# Mutating a minibinder against a KfrB domain-containing protein

The target is a KfrB domain-containing protein from Pseudomonadota.

Target sequence: MDTKKPPALLKPEGSFKVSVMNHSRQVDQMIRGEWMTLKVLPEAGLPKGIYQLSEAVKPDRTAKLREYDGPVVHADSRNVYQLEGKGIVQHDRAVFRGVEPTVGRRYVIAYALGVGEVKGQREAAPTKQHNAHKTRGTSLD

Starting binder sequence: GVRLEETRYLEGGAVELRYRDLETGRVYRFEIASEWLAERFVRKIRALSPETARRIVISAYELLNQ

Here is the predicted structure of the unmutated complex.
Amino acid sequence: MDTKKPPALLKPEGSFKVSVMNHSRQVDQMIRGEWMTLKVLPEAGLPKGIYQLSEAVKPDRTAKLREYDGPVVHADSRNVYQLEGKGIVQHDRAVFRGVEPTVGRRYVIAYALGVGEVKGQREAAPTKQHNAHKTRGTSLD
Amino acid sequence: GVRLEETRYLEGGAVELRYRDLETGRVYRFEIASEWLAERFVRKIRALSPETARRIVISAYELLNQ
């Protein structure tokens, strides 16, 4: 079937994650059995750890009301990934109604009758930047 | 599959790759953090099956663009 299979503990081809460590946030993708770093970004105050974005779950839209509270760990043109408890929730970018999500900032995102909306936000956790000239001009614009 | 059509070397060391999706004609453009990583990315993509290469290039584009 496949000529190159990842070991049982590796993620499938095309899996992607964000790794926060060593004062940086790396965007990585699994390509040919290796995690390959694609971008290196500021830490943005996120807790150290590995955020397996490809394992994110969709929000529960069947409940009358469901709220998700936590920091955004990554955003792209279609999706916003929020840390909620021990897991990651993948929200449609449209939930933000054209407002740009800020990585590291905490949001309360509520689904009422399946319709998602940002209900509130909190300031990003404090970030210590060592030896950094701000890199906001070189992040994903 | 996909075809790499252009590589642009940016100030600061990042590299912009431009891939064409051979099934739809759509162009996917995104930045990789360094020359070394971009060369590895291109090499790894070339070694994948056409379907897998296309899927991963589109995924990288979506993941990296805001």

All structures and binding effects here come from computation, not measurement.

## I45Y

Ile45, in the binder's first helix, only grazes the target's Ile31. What happens with a larger, aromatic tyrosine?

Prediction: The mutation is very harmful, leaving no reliable bound structure. Tyrosine may be too bulky for this spot.

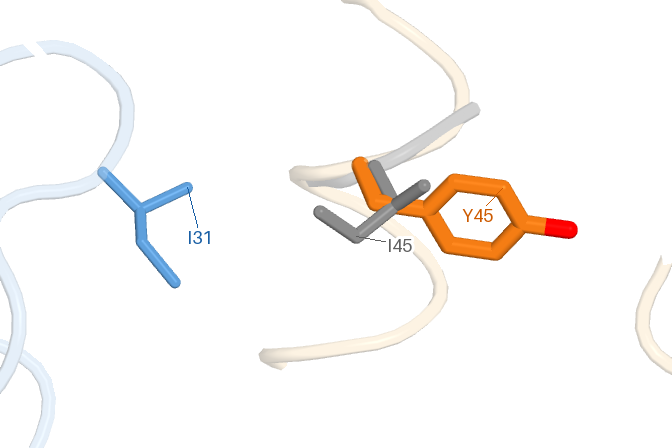
I45Y beside target Ile31, with the old side chain gray, the new one orange and target residues blue. Throughout, dashed lines are the polar contacts of just the one model drawn; the text follows the consensus of the predictions, so the two can differ.

## K44R

The binder's neighboring Lys44 lies against target Ile31, Glu34 and Met36, forming a salt bridge with Glu34. Can arginine do the same job?

Prediction: K44R is harmful. The salt bridge survives, but packing against Glu34 is lost, so arginine's broader tip may fit less well.

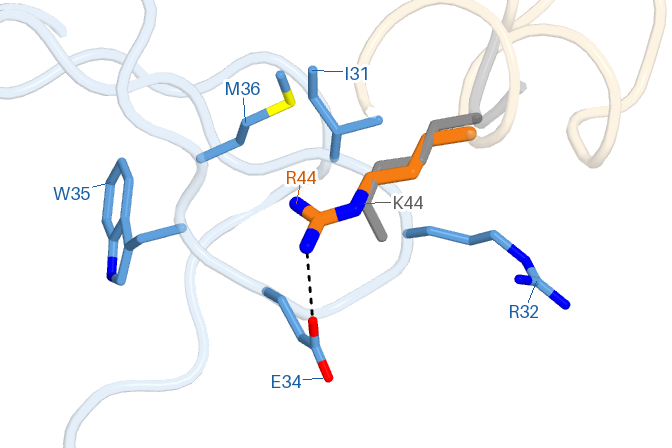
K44R with target Ile31, Glu34 and Met36.

## F41L

Phe41, also in the binder's first helix, rests on target Ile31 and Leu38. How does the smaller leucine compare?

Prediction: This change is harmful. Leucine touches Leu38 but no longer Ile31, suggesting that it is too small to span this hydrophobic patch.

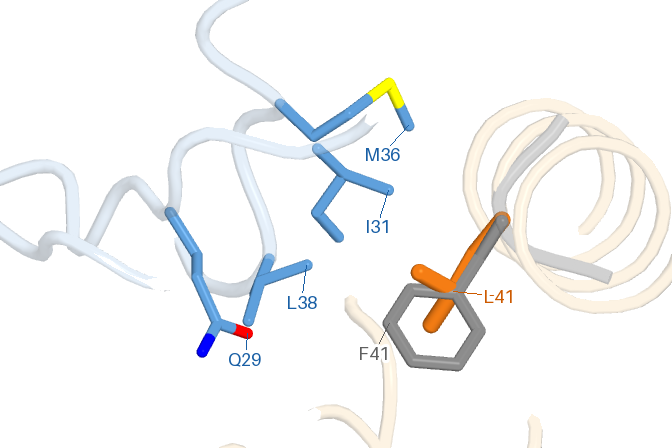
F41L with target Ile31, Met36 and Leu38.

## L63F

In the binder's second helix, Leu63 nestles against target Phe16, Val27 and His74, with a backbone hydrogen bond to His74. What does phenylalanine do here?

Prediction: L63F is helpful and becomes the running best. The ring keeps those contacts and reaches target Leu53 and Tyr81, probably filling the pocket more completely.

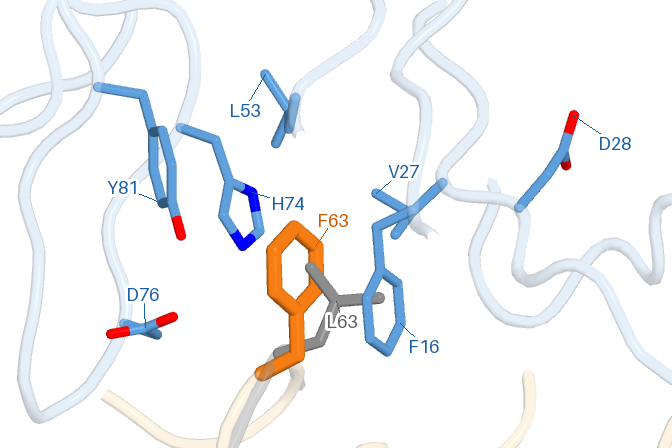
L63F among target Phe16, Val27, Leu53, His74 and Tyr81.

## E31K, F41L and F63E

The binder's Glu31, on its third strand, forms a salt bridge with target Lys39. Its Phe41 now covers target Ile31, Met36 and Leu38, and Phe63 occupies the Phe16 pocket. What if they become lysine, leucine and glutamate?

Prediction: The combination is very harmful, and no credible complex emerges. Charge repulsion at Lys39, reduced packing and a charge in a greasy pocket could all contribute.

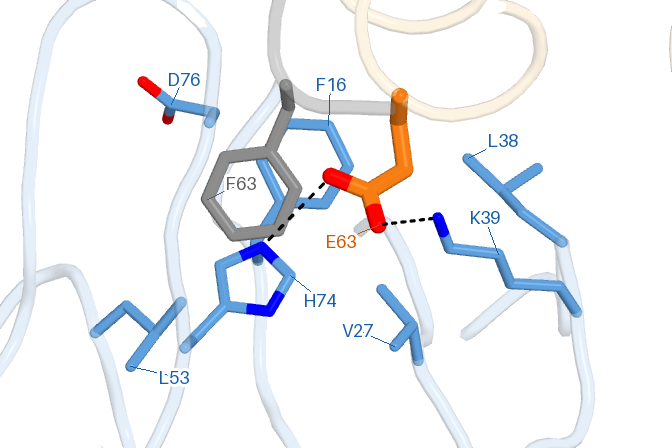
F63E with target Phe16, Val27, Leu53 and His74.

## L37M

Leu37, in the binder's first helix, touches target Thr37 in the running best. How does a flexible methionine fare?

Prediction: The swap is harmful. Methionine also touches Thr37, so the contacts do not explain the decline.

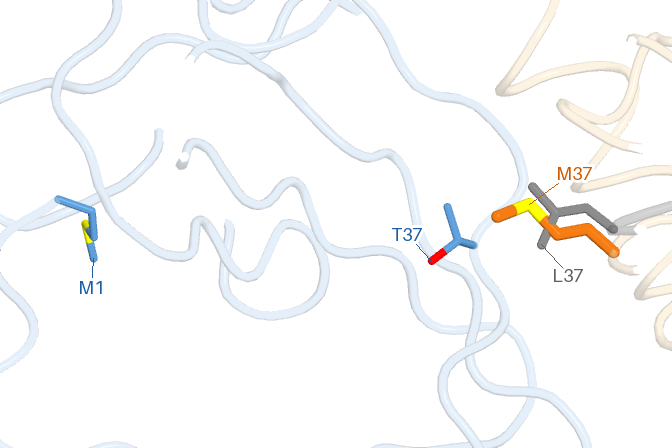
L37M near target Thr37.

## A33Y

The binder's loop residue Ala33 touches target Lys39 and shares a backbone hydrogen bond with target Leu38. Does a tyrosine change anything?

Prediction: A33Y is harmless but brings no clear gain, so alanine stays. Tyrosine keeps both interactions and adds target Val40. The backbone may matter more here than the side chain.

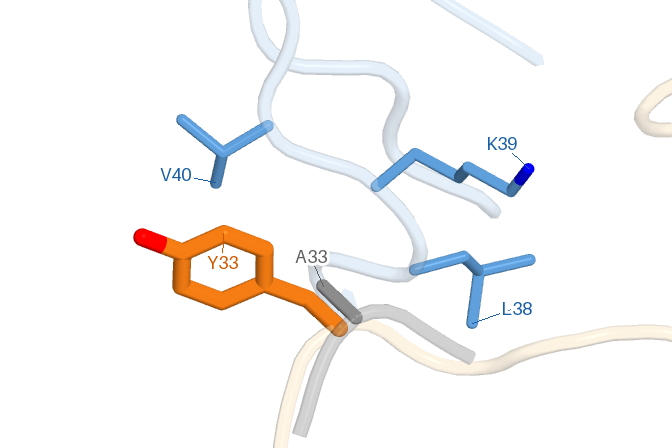
A33Y with target Leu38, Lys39 and Val40.

## F41E

The binder's Phe41 sits on target Ile31, Met36 and Leu38. What follows from putting glutamate there?

Prediction: This mutation is very harmful, with no dependable binding arrangement. Burying a charge against nonpolar side chains is probably costly.

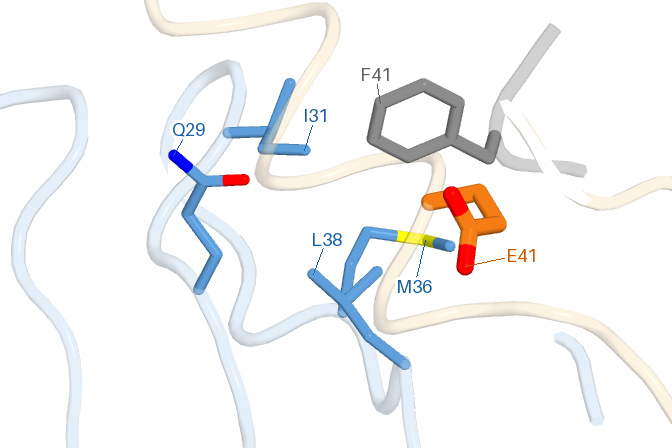
F41E laid onto the earlier design's pose, with target Ile31, Met36 and Leu38.

## F63H

The binder's Phe63 contacts target Phe16, Val27, Leu53, His74 and Tyr81. How does histidine's smaller, polar ring compare?

Prediction: The exchange is harmless, about level with the running best, which keeps phenylalanine. Histidine retains packing on Phe16 and hydrogen-bonds to target His74 and Asp76. These polar contacts may offset the lost hydrophobic ones, though contacts also shift elsewhere.

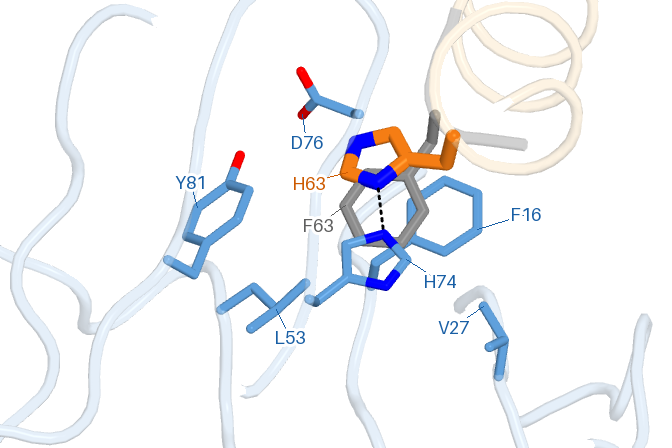
F63H with target Phe16, His74 and Asp76.

## F41Y

Tyrosine would add a hydroxyl to the binder's Phe41 ring, which lies over target Ile31, Met36 and Leu38. What is the effect?

Prediction: F41Y is helpful and joins L63F in the running best. The ring's packing is preserved, and binder Ile56 gains a backbone hydrogen bond to target Gln29. The hydroxyl may suit the patch's polar edge, although it shows no hydrogen bond in this structure.

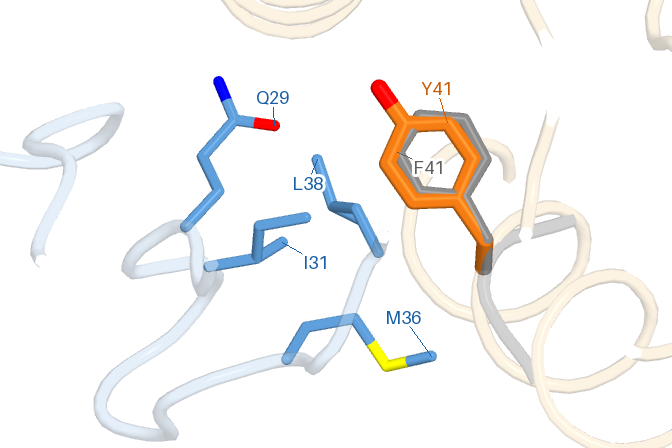
F41Y with target Gln29, Ile31, Met36 and Leu38.

## R40W, E62F and F63M

The binder's Arg40, in the first helix, touches target Met36 and pairs with Glu34. In its second helix, Glu62 pairs with target Arg78, and Phe63 fills the Phe16 pocket. How do tryptophan, phenylalanine and methionine fare in their places?

Prediction: Together they are harmful. Both salt bridges vanish, leaving only packing on Met36 and Arg78, while methionine loses target Val27 and Leu53. Any of these losses could matter.

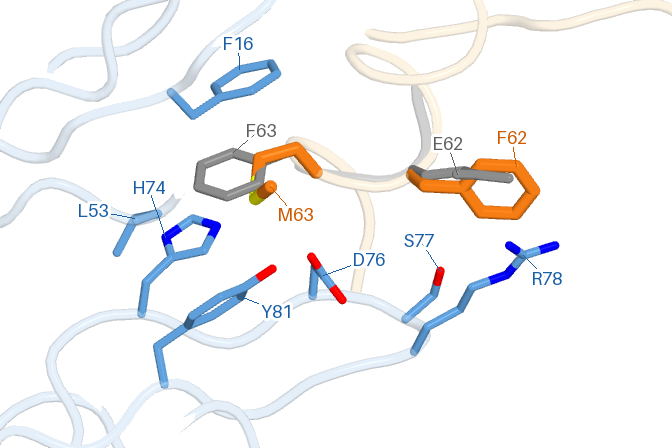
F63M and E62F with target Phe16, Arg78 and Tyr81.

## E31P

The binder's Glu31 pairs with target Lys39. What does proline do in this strand?

Prediction: Proline is harmful. It merely brushes target Leu38 and Lys39, and the salt bridge is gone. Lacking a backbone NH, it may also disturb the strand.

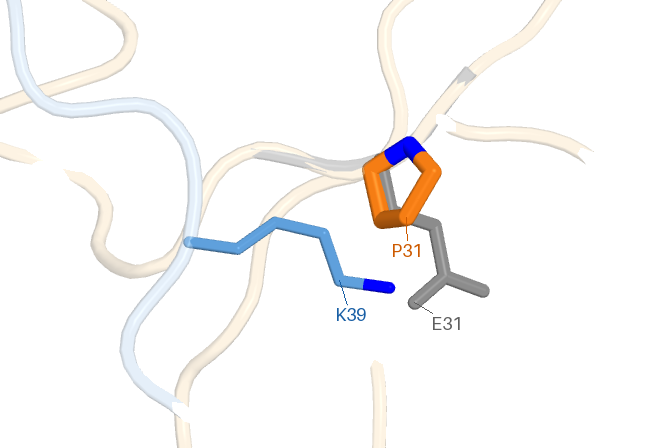
E31P beside target Lys39.

## L37M with Tyr41 present

The binder's Leu37 now touches target Met36 as well as Thr37. How does methionine fare in this setting?

Prediction: L37M is again harmful. It keeps both contacts, and binder Tyr41 gains a hydrogen bond to target Gln29. However, binder Ala33 and Arg40 lose packing on target Lys39 and Met36, so the cause is unclear.

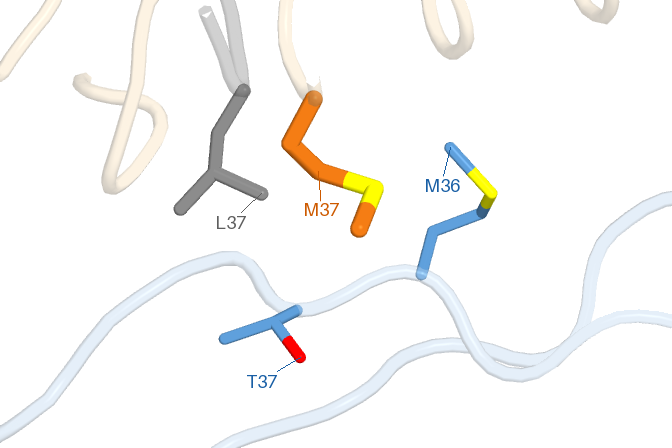
L37M with target Met36 and Thr37.

## R40H, A47V and I56H

The binder's Arg40 engages target Glu34 and Met36, and its Ala47 touches target Arg32. Its Ile56, in the second helix, contacts target Glu13, Gln29 and Ile31. What happens with histidine, valine and histidine, respectively?

Prediction: This mutant is harmful. His40 loses the salt bridge, Val47 hardly meets Arg32, and His56 hydrogen-bonds to Glu13 but gives up Gln29 and Ile31. The new bond apparently cannot cover the combined losses.

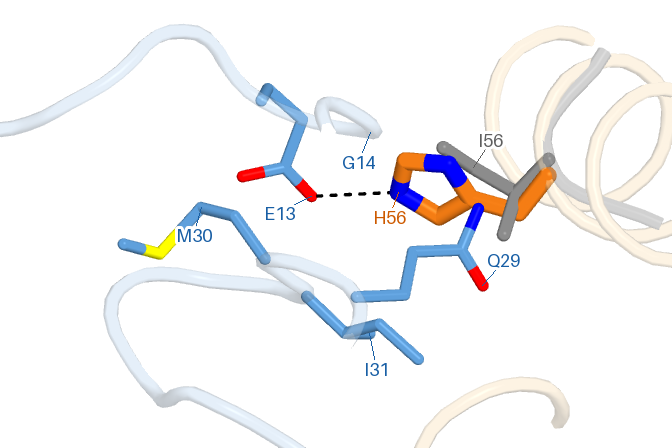
I56H with target Glu13, Gln29 and Ile31.

## Y41F, K44A and F63A

The binder's Tyr41 covers the target's Ile31 patch, Lys44 touches that isoleucine and pairs with target Glu34, and Phe63 sits in the Phe16 pocket. What if Tyr41 reverts to phenylalanine and the other two become alanine?

Prediction: The set is very harmful. Phe41 packs as before, but Ala44 touches only target Met36, and Ala63 packs only against Phe16. A lost salt bridge and an emptied pocket are plausible causes, though neither is isolated.

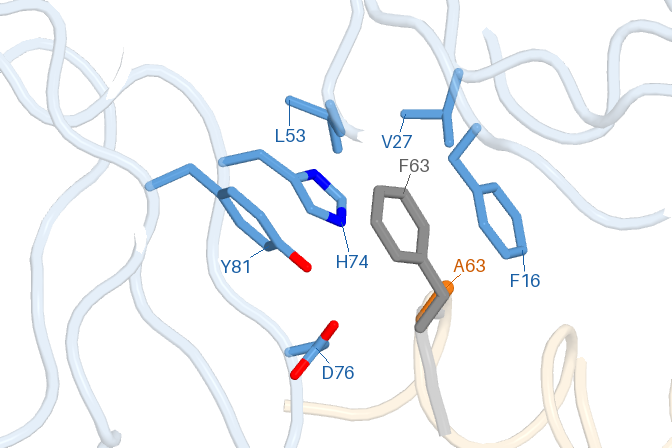
F63A with target Phe16, Val27, Leu53, His74 and Tyr81.

## I32V, L37M and N65Q

The binder's strand residue Ile32 rests on target Leu38, its Leu37 touches target Met36 and Thr37, and its loop residue Asn65 bonds backbone to backbone with target Ser77. How do valine, methionine and glutamine work together?

Prediction: The trio is helpful and becomes the running best. Met37 and Gln65 keep the old contacts, while Val32 only skims Thr37 and Leu38. Binder Ala33 gains a backbone hydrogen bond to target Thr37, perhaps because the smaller valine lets the chains settle closer. No single mutation can take the credit, and L37M alone was predicted to be harmful.

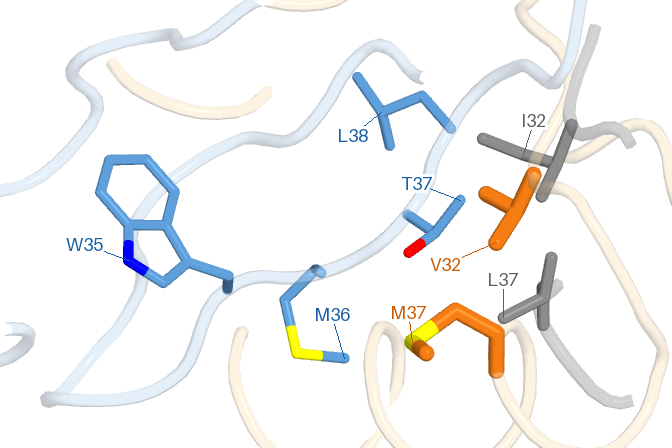
L37M and I32V with target Met36, Thr37 and Leu38.

## I45E

The binder's Ile45 still makes only light contact with target Ile31. What does glutamate do here?

Prediction: I45E is very harmful, yielding no trustworthy bound structure. Since tyrosine fared similarly, this position may need a compact hydrophobic side chain, possibly to support the binder's own fold.

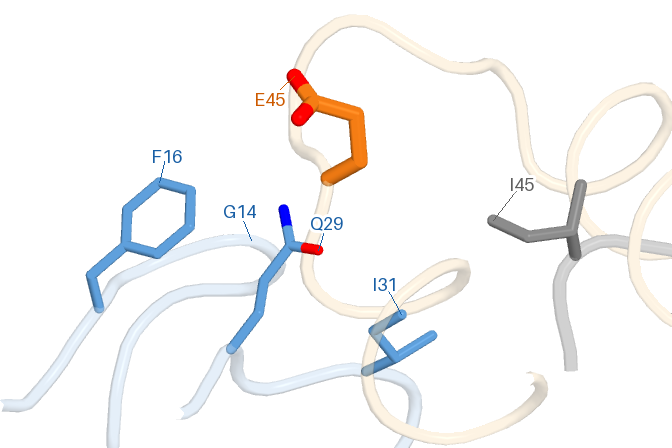
I45E laid onto the earlier design's pose, with target Phe16, Gln29 and Ile31.

## What this target wants

The best design carries I32V, L37M, F41Y, L63F and N65Q, and is predicted to bind far better than the start.

Final binder sequence: GVRLEETRYLEGGAVELRYRDLETGRVYRFEVASEWMAERYVRKIRALSPETARRIVISAYEFLQQ

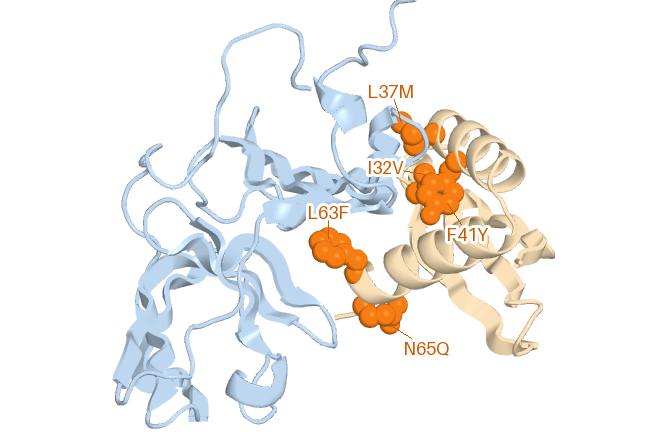
The final complex, with the target pale blue, the binder pale orange and side chains that differ from the start as orange spheres.

The predictions favor rings at two binder positions. Position 41 does best with tyrosine over target Ile31, Met36 and Leu38. Position 63 suits phenylalanine in the pocket of target Phe16, Val27, Leu53, His74 and Tyr81, with histidine a comparable alternative.

Around these anchors, the predictions favor complementary charges: binder Glu31 with target Lys39, Arg40 and Lys44 with target Glu34, and Glu62 with target Arg78. The evidence for Arg40 and Glu62 comes only from combined mutants. The best design also makes backbone bonds from binder Ala33 to target Thr37 and Leu38, and from Gln65 to target Ser77.

In the binder, the predictions favor keeping Ile45 despite its slight contact, and avoiding tyrosine or glutamate there, leucine or glutamate at 41, proline at 31 and arginine at 44. Methionine at 37 is favored only alongside Val32 and Gln65.